# Nanobody variants against sporulation protein YqfC

The target, sporulation protein YqfC: MKKMDIRRGVSDALDLPKEIMLDLPLISLTGREEITVENHKGILTYGEESIRVGTKAGILCIRGQDLGLKQLTAEVLVITGKLVALEFLT

The starting nanobody, numbered sequentially along its chain: QLQLVESGGGLVQAGGSMRLSCAASGTSGIVEMGWHRQAPGKQRELVAKIFSKLIDYDDSVKGRFTISRDNTKNTVYLQMNSLKVEDTAVYYCAATTYILGKNAYWGQGTQVTVSS

Structure prediction before any mutation:
């Protein structure tokens, strides 16, 4: 049984195990200026107005202006910029 | 399939300047581009790289070399000023994609020779 982190609250604890067990992307927004994609499968296209990210749930297309990468590891992708739209293409 | 083509190398006198170019073709998923160099008898070493909007230089070239990237052409440049004989090396363009893990690609290299 995975350790529950009380500091994150009940709703976070109830959702976290599913994403980890199924390798689903966890997508978090800070306003319209930063998006975090956890459990990504890499960057398929990279541009200042559009970034496409592979995930187990499909191809996530991030559209915006002045997009850039703040962090890119095996597990975490952080994109910055003026975010306009998010959509799954498949 | 990513192909990197360097250009701009050659012979230059110490104190001079030279500009290298590297064009990438075959994909639009390049997250990092940069330059490495290998002097005779030495290991290949990083010179400069661009990851998104972040630039990193080797200490030996700071203030003399400038890396830039054309966001529309997948092309990276290295402006080399105040060249020293110690800068003599084969300069390699490098690019990184992140599709199912990190993958590195290299050009064939271009010789830069700085004469005294």
């Amino acid at each position: 049984m995975k350790k529950m982190d009380i500091r994150r609250g009940v709703s976070d604890a109830l959702d976290l195990p599913k994403e980890i067990m199924l390798d689903l992307p966890l997508i978090s927004l800070t306003g319209r200026e930063e998006i975090t994609v956890e459990n990504h499968k890499g960057i398929l296209t990279y541009g200042e107005e559009s970034i496409r990210v592979g995930t187990k749930a499909g191809i996530l297309c991030i559209r915006g202006q002045d997009l850039g990468l703040k962090q890119l590891t095996a597990e975490v992708l952080v994109i910055t910029g003026k975010l306009v739209a998010l959509e799954f293409l498949t | 399939q990513l192909q990197l083509v360097e250009s701009g190398g050659g012979l230059v006198q110490a104190g001079g300047s030279m500009r290298l170019s590297c064009a990438a073709s075959g994909t639009s998923g390049i997250v990092e581009m940069g330059w490495h160099r290998q002097a005779p008898g030495k290991q290949r070493e990083l010179v400069a790289k661009i990851f998104s909007k972040l630039i990193d230089y080797d200490d030996s070239v700071k203030g003399r070399f400038t890396i830039s990237r054309d966001n529309t052409k997948n092309t990276v440049y290295l402006q080399m000023n105040s060249l020293k004989v110690e800068d003599t090396a084969v300069y390699y363009c490098a690019a990184t994609t992140y599709i199912l893990g990190k993958n590195a690609y290299w050009g064939q290299g271009t010789q830069v020779t700085v004469s005294s």

All structures and outcomes here were predicted by computation, and none was measured.

## Round 1: S28V

According to the prediction, S28V made the binder worse at holding the target. S28, in the binder's CDR1 loop, had formed a main-chain hydrogen bond with target Y46, and the variant could not be placed reliably. Valine branches close to the backbone and may have disfavored the conformation needed for that bond. The starting design remained the running best.

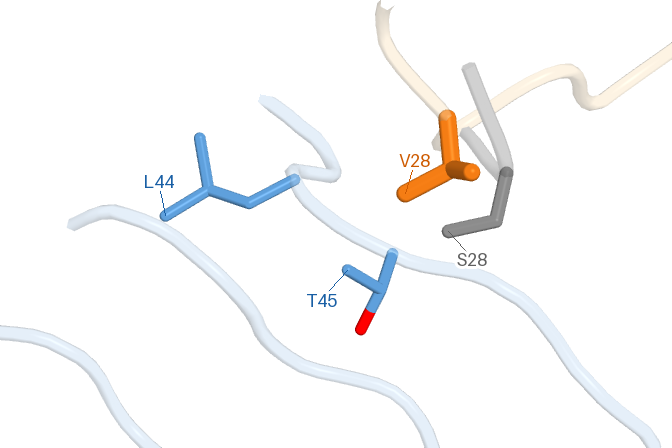
S28V beside target L44 and T45, with the old side chain gray, the new one orange and target residues blue. Throughout, dashed lines are the polar contacts of just the one model drawn; a bond that most other predictions lack is treated as absent in the text.

## Round 2: F51W

For the F51W variant, the predicted strength of binding shrank sharply. F51, in CDR2, had rested against target L69 and L72. No dependable complex emerged with tryptophan, suggesting that its larger ring fitted this hydrophobic patch poorly. Phenylalanine stayed.

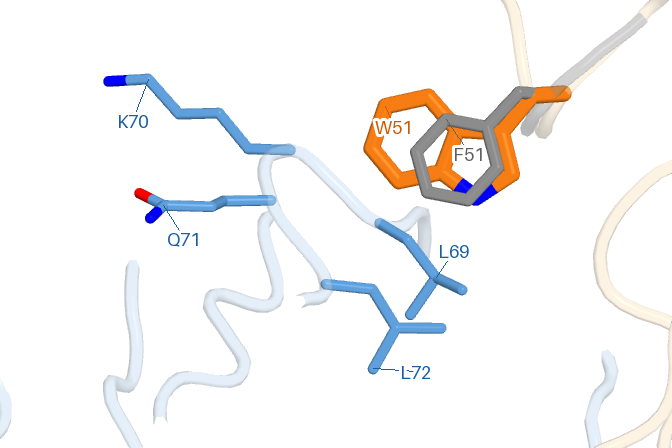
F51W laid onto the earlier pose, near target L69 and L72.

## Round 3: I99Y

Variant I99Y showed a large gain in computed affinity. In CDR3, isoleucine had only grazed target K41, G42, I43 and L44, whereas tyrosine packed against that whole stretch. Its longer, flat side chain probably covered surface that isoleucine could scarcely reach. This variant became the running best.

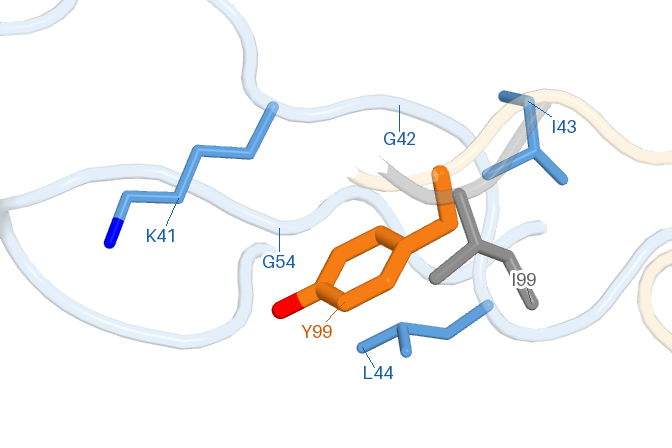
I99Y with target K41, G42, I43 and L44.

## Round 4: L100G

In the prediction, L100G left the binder about as good at holding the target. Glycine gave up this CDR3 leucine's packing against target K41 but kept the backbone hydrogen bond to it. The side chain therefore seemed to contribute little, though the running best retained leucine.

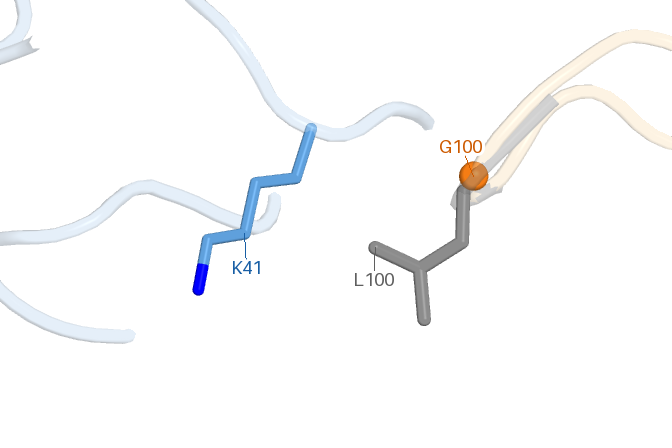
L100G beside target K41.

## Round 5: S28F, F51Y, S52M and Y98L

With S28F, F51Y, S52M and Y98L together, modelled binding weakened greatly, and the set was dropped. The binder's S52 had hydrogen-bonded to target Y46 and the backbone of L69, and its Y98 to the backbone of target A74. Methionine and leucine lack hydroxyls for such bonds, but with no trustworthy structure and several changes, the cause remained open.

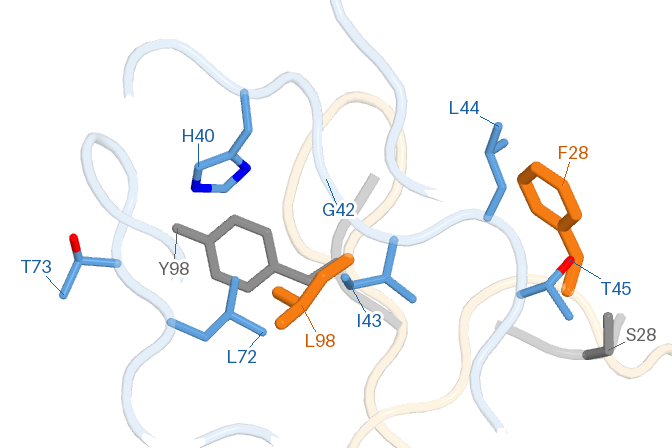
Y98L and S28F laid onto the earlier pose, near target H40, I43, L44 and L72.

## Round 6: S28F, Y98F, Y99H and L100Y

Combining S28F, Y98F, Y99H and L100Y brought a loss in predicted affinity. Binder F28 lost the backbone bond to target Y46. Binder F98 packed against target H40, L72, T73 and A74 but no longer hydrogen-bonded to A74, while the smaller H99 packed only against target L44. Binder Y100 preserved the backbone bond to target K41. Any of the lost contacts could have mattered, and the running best stood.

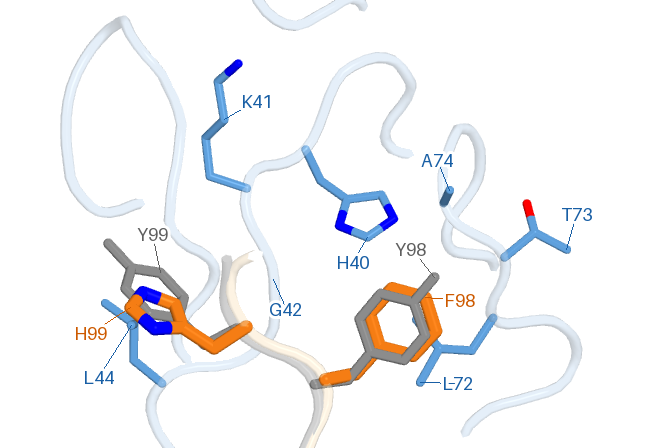
Y98F and Y99H with target H40, L44, L72 and A74.

## Round 7: S28N, G29A, Y99L and L100P

According to the prediction, S28N, G29A, Y99L and L100P made the binder far worse at holding the target. Binder positions 28, 29 and 100 had paired with the backbone of target Y46, L44 and K41, respectively. Proline has no amide hydrogen and alanine is less flexible than glycine, so that pairing may have suffered, alongside the removal of the binder's Y99 ring. The variant had no reliable placement and was discarded.

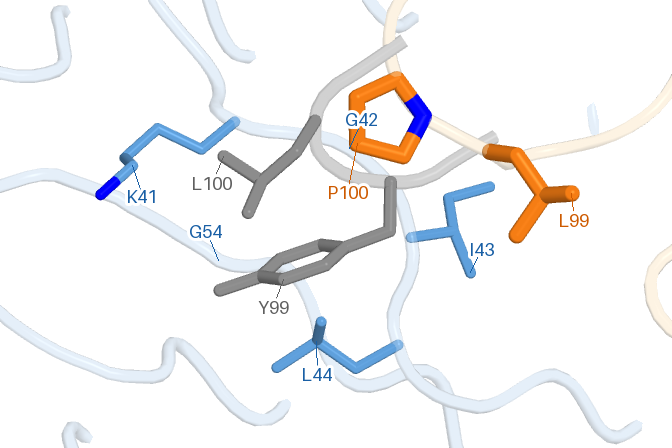
Y99L and L100P with target K41 through L44.

## Round 8: S28N

For S28N alone, the computed strength of binding persisted. Asparagine kept the main-chain bond to target Y46, consistent with a position that works mainly through its backbone. Binder S52 gained packing against the same tyrosine without evident benefit, and the change was not carried forward.

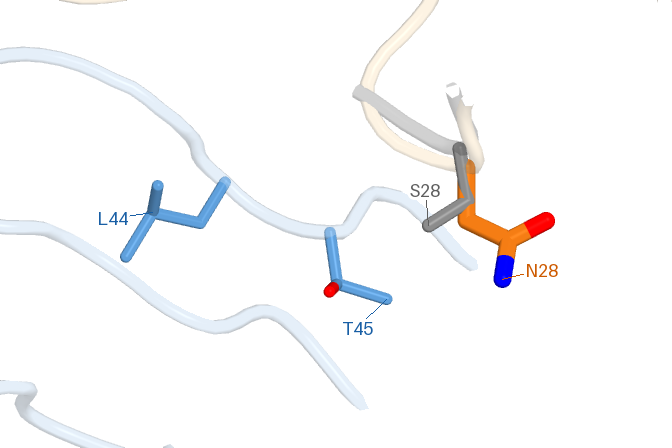
S28N beside target L44 and T45.

## Round 9: I30W, Y98T, Y99L and L100Y

The variant with I30W, Y98T, Y99L and L100Y showed a large loss in predicted affinity and was set aside. I30, in CDR1, had only brushed target Y46, whereas the binder's Y98 and Y99 had covered target L72 and K41 through L44. Removing both rings was a plausible cause, although the new complex was too uncertain to confirm it.

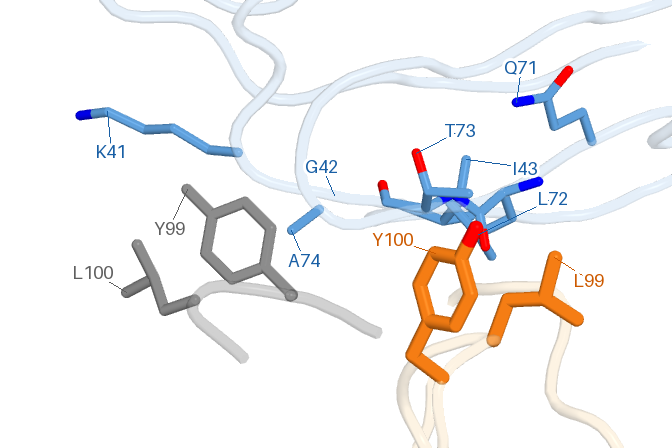
Y99L and L100Y laid onto the earlier pose, near target K41, I43 and L72.

## Round 10: G29W, V31F, K53I and L100Q

As modelled, G29W, V31F, K53I and L100Q left the binder much less able to hold the target. Binder V31 had nestled among target I43, L69 and L72, and binder K53 had formed a salt bridge with target D66 and a hydrogen bond to its backbone. Added bulk in CDR1 or the lost charge in CDR2 could explain why no convincing complex was found. None of the changes was kept.

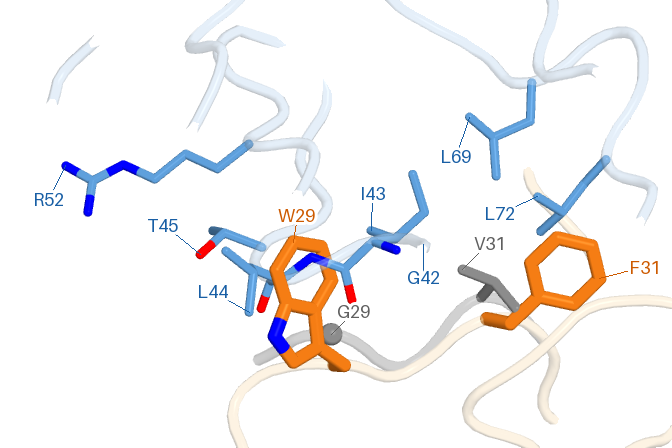
V31F and G29W laid onto the earlier pose, near target I43, L44, L69 and L72.

## Round 11: V31A, F51M, S52T and Y98A

With V31A, F51M, S52T and Y98A, the expected strength of binding fell steeply. Each replaced residue had touched target L69, L72 or both. The variant's position was uncertain, but its mostly smaller side chains may have left those leucines poorly covered. The running best was unchanged.

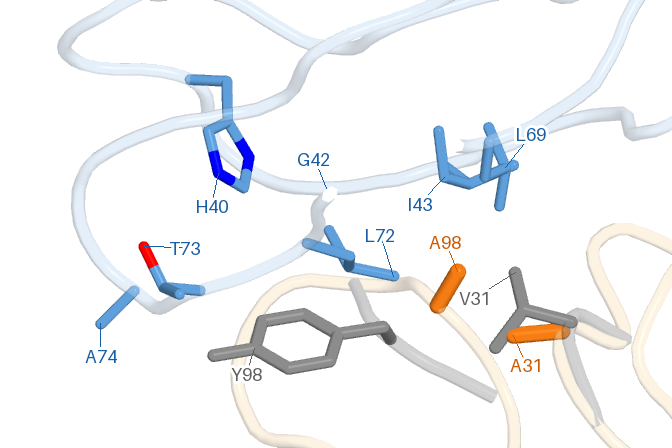
Y98A and V31A laid onto the earlier pose, near target I43, L69 and L72.

## Round 12: Y98L

Y98L alone produced a large loss in computed affinity and was rejected. The tyrosine had packed against target L72, paired its backbone with I43 and hydrogen-bonded to A74. Leucine gave no dependable complex, suggesting that hydrophobicity could not replace the ring's reach and polar tip. This change could by itself have accounted for round 5.

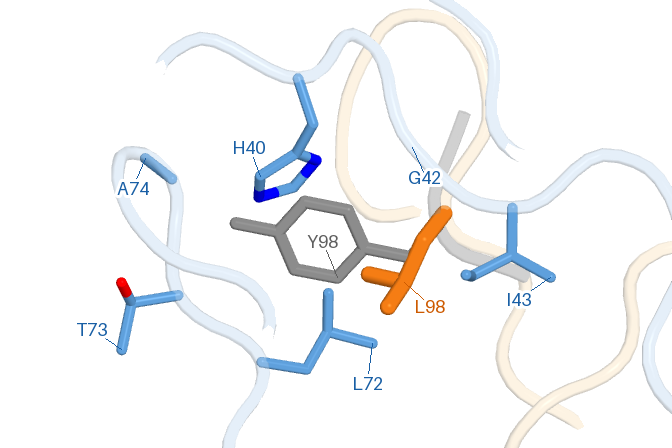
Y98L laid onto the earlier pose, near target I43, L72 and A74.

## Round 13: S28N, T97V, Y99F and N103E

According to the prediction, S28N, T97V, Y99F and N103E made the binder far worse at holding the target. The contacts did not explain this: binder T97 and N103 had no consistent partner on the target, S28N alone had been tolerated, and Y99F preserved an aromatic ring. The variant lacked a reliable binding mode and was dropped.

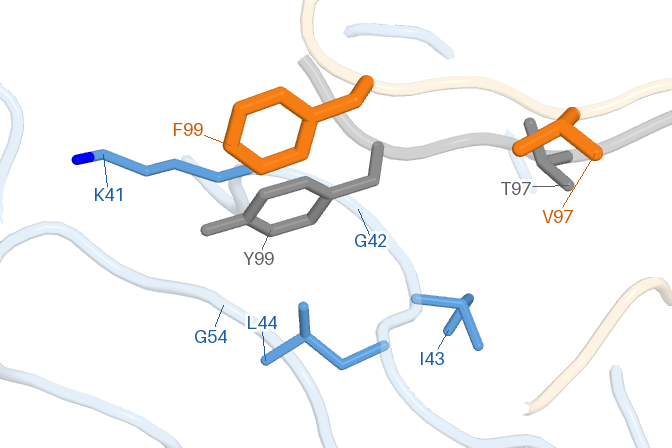
Y99F and T97V laid onto the earlier pose, near target K41 through L44.

## Round 14: S28N, D56T, K102P and A104T

With S28N, D56T, K102P and A104T, the predicted strength of binding grew, and all were carried into the new running best. Binder N28 kept the backbone bond to target Y46 and added packing against T45, while binder Y99 lost its packing against target I43. Position 56 in CDR2 and positions 102 and 104 in CDR3 made no lasting target contact before or after. Since S28N alone had been neutral, the others may have helped indirectly, perhaps through loop shape, but no single change could be credited.

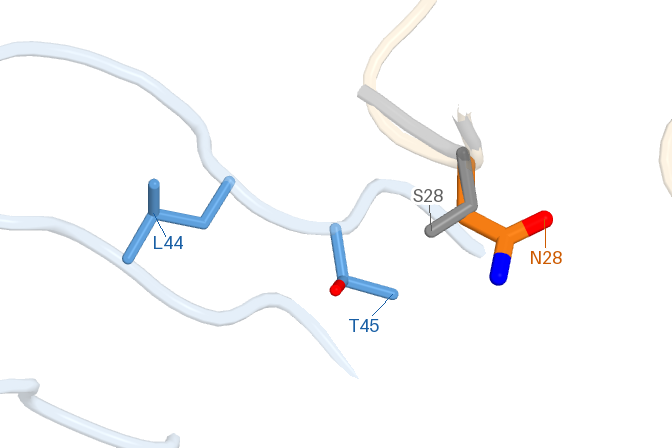
S28N with target L44 and T45.

## Round 15: G29W

Variant G29W showed a large loss in modelled affinity. This CDR1 glycine had lightly touched target I43 through Y46. Tryptophan packed against target I43, L44 and T45, but binder N28 lost both its packing against target T45 and its backbone bond to Y46. The ring apparently gained contact by pushing its neighbor off the target strand, and glycine was retained.

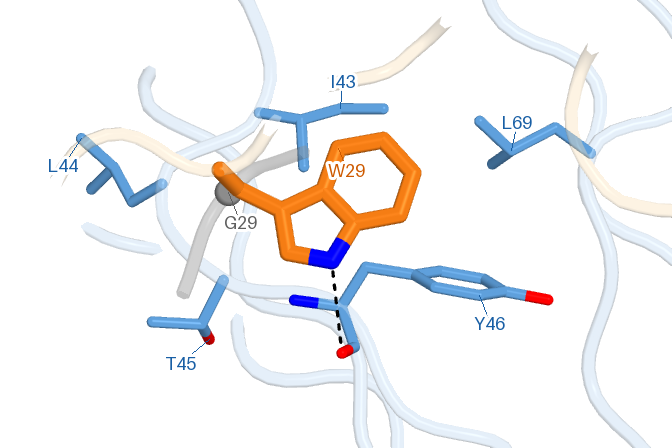
G29W with target I43 through Y46 and L69.

## Round 16: F51Y, Y98V, Y99Q and L100Q

In the prediction, F51Y, Y98V, Y99Q and L100Q greatly weakened the binder's hold on the target. The changes removed the CDR3 rings that had lain against target H40, K41, G42, L44, L72 and T73, and added a hydroxyl to the ring facing target L69 and L72. Either could have hurt, but no credible structure distinguished them, and the set was not kept.

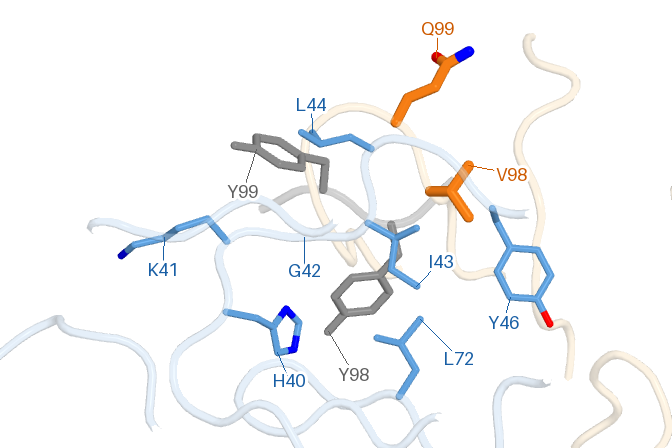
Y98V and Y99Q with target H40, K41, L44 and L72.

## The resulting design

The best design overall carried S28N, D56T, I99Y, K102P and A104T, and was predicted to bind far better than the start.

Its sequence: QLQLVESGGGLVQAGGSMRLSCAASGTNGIVEMGWHRQAPGKQRELVAKIFSKLITYDDSVKGRFTISRDNTKNTVYLQMNSLKVEDTAVYYCAATTYYLGPNTYWGQGTQVTVSS

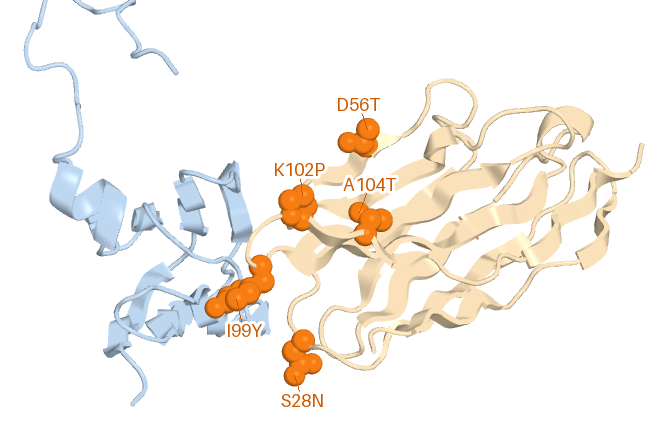
The final complex, with the target pale blue, the binder pale orange and side chains that differ from the start as orange spheres.

## What the target wants from a binder

The predictions favored backbone pairing along target K41 to Y46, together with close coverage of target I43, L69 and L72. Binder positions 28, 98 and 100 supplied the pairing. Serine or asparagine suited position 28, and the side chain at 100 appeared dispensable.

Tyrosine was favored at binder position 98, where it packed and hydrogen-bonded to target A74, and at 99, where it lay along the target chain. Binder V31 and F51 covered the hydrophobic patch, with a small hydroxyl at S52 and a positive K53 facing target D66. Binder positions 31, 52 and 53 were changed only in combination, so their needs are less certain.

The predictions argued against valine at binder position 28, tryptophan at 29 or 51, and leucine at 98. Extra bulk was favored where it reached nearby surface while leaving the backbone pairing intact.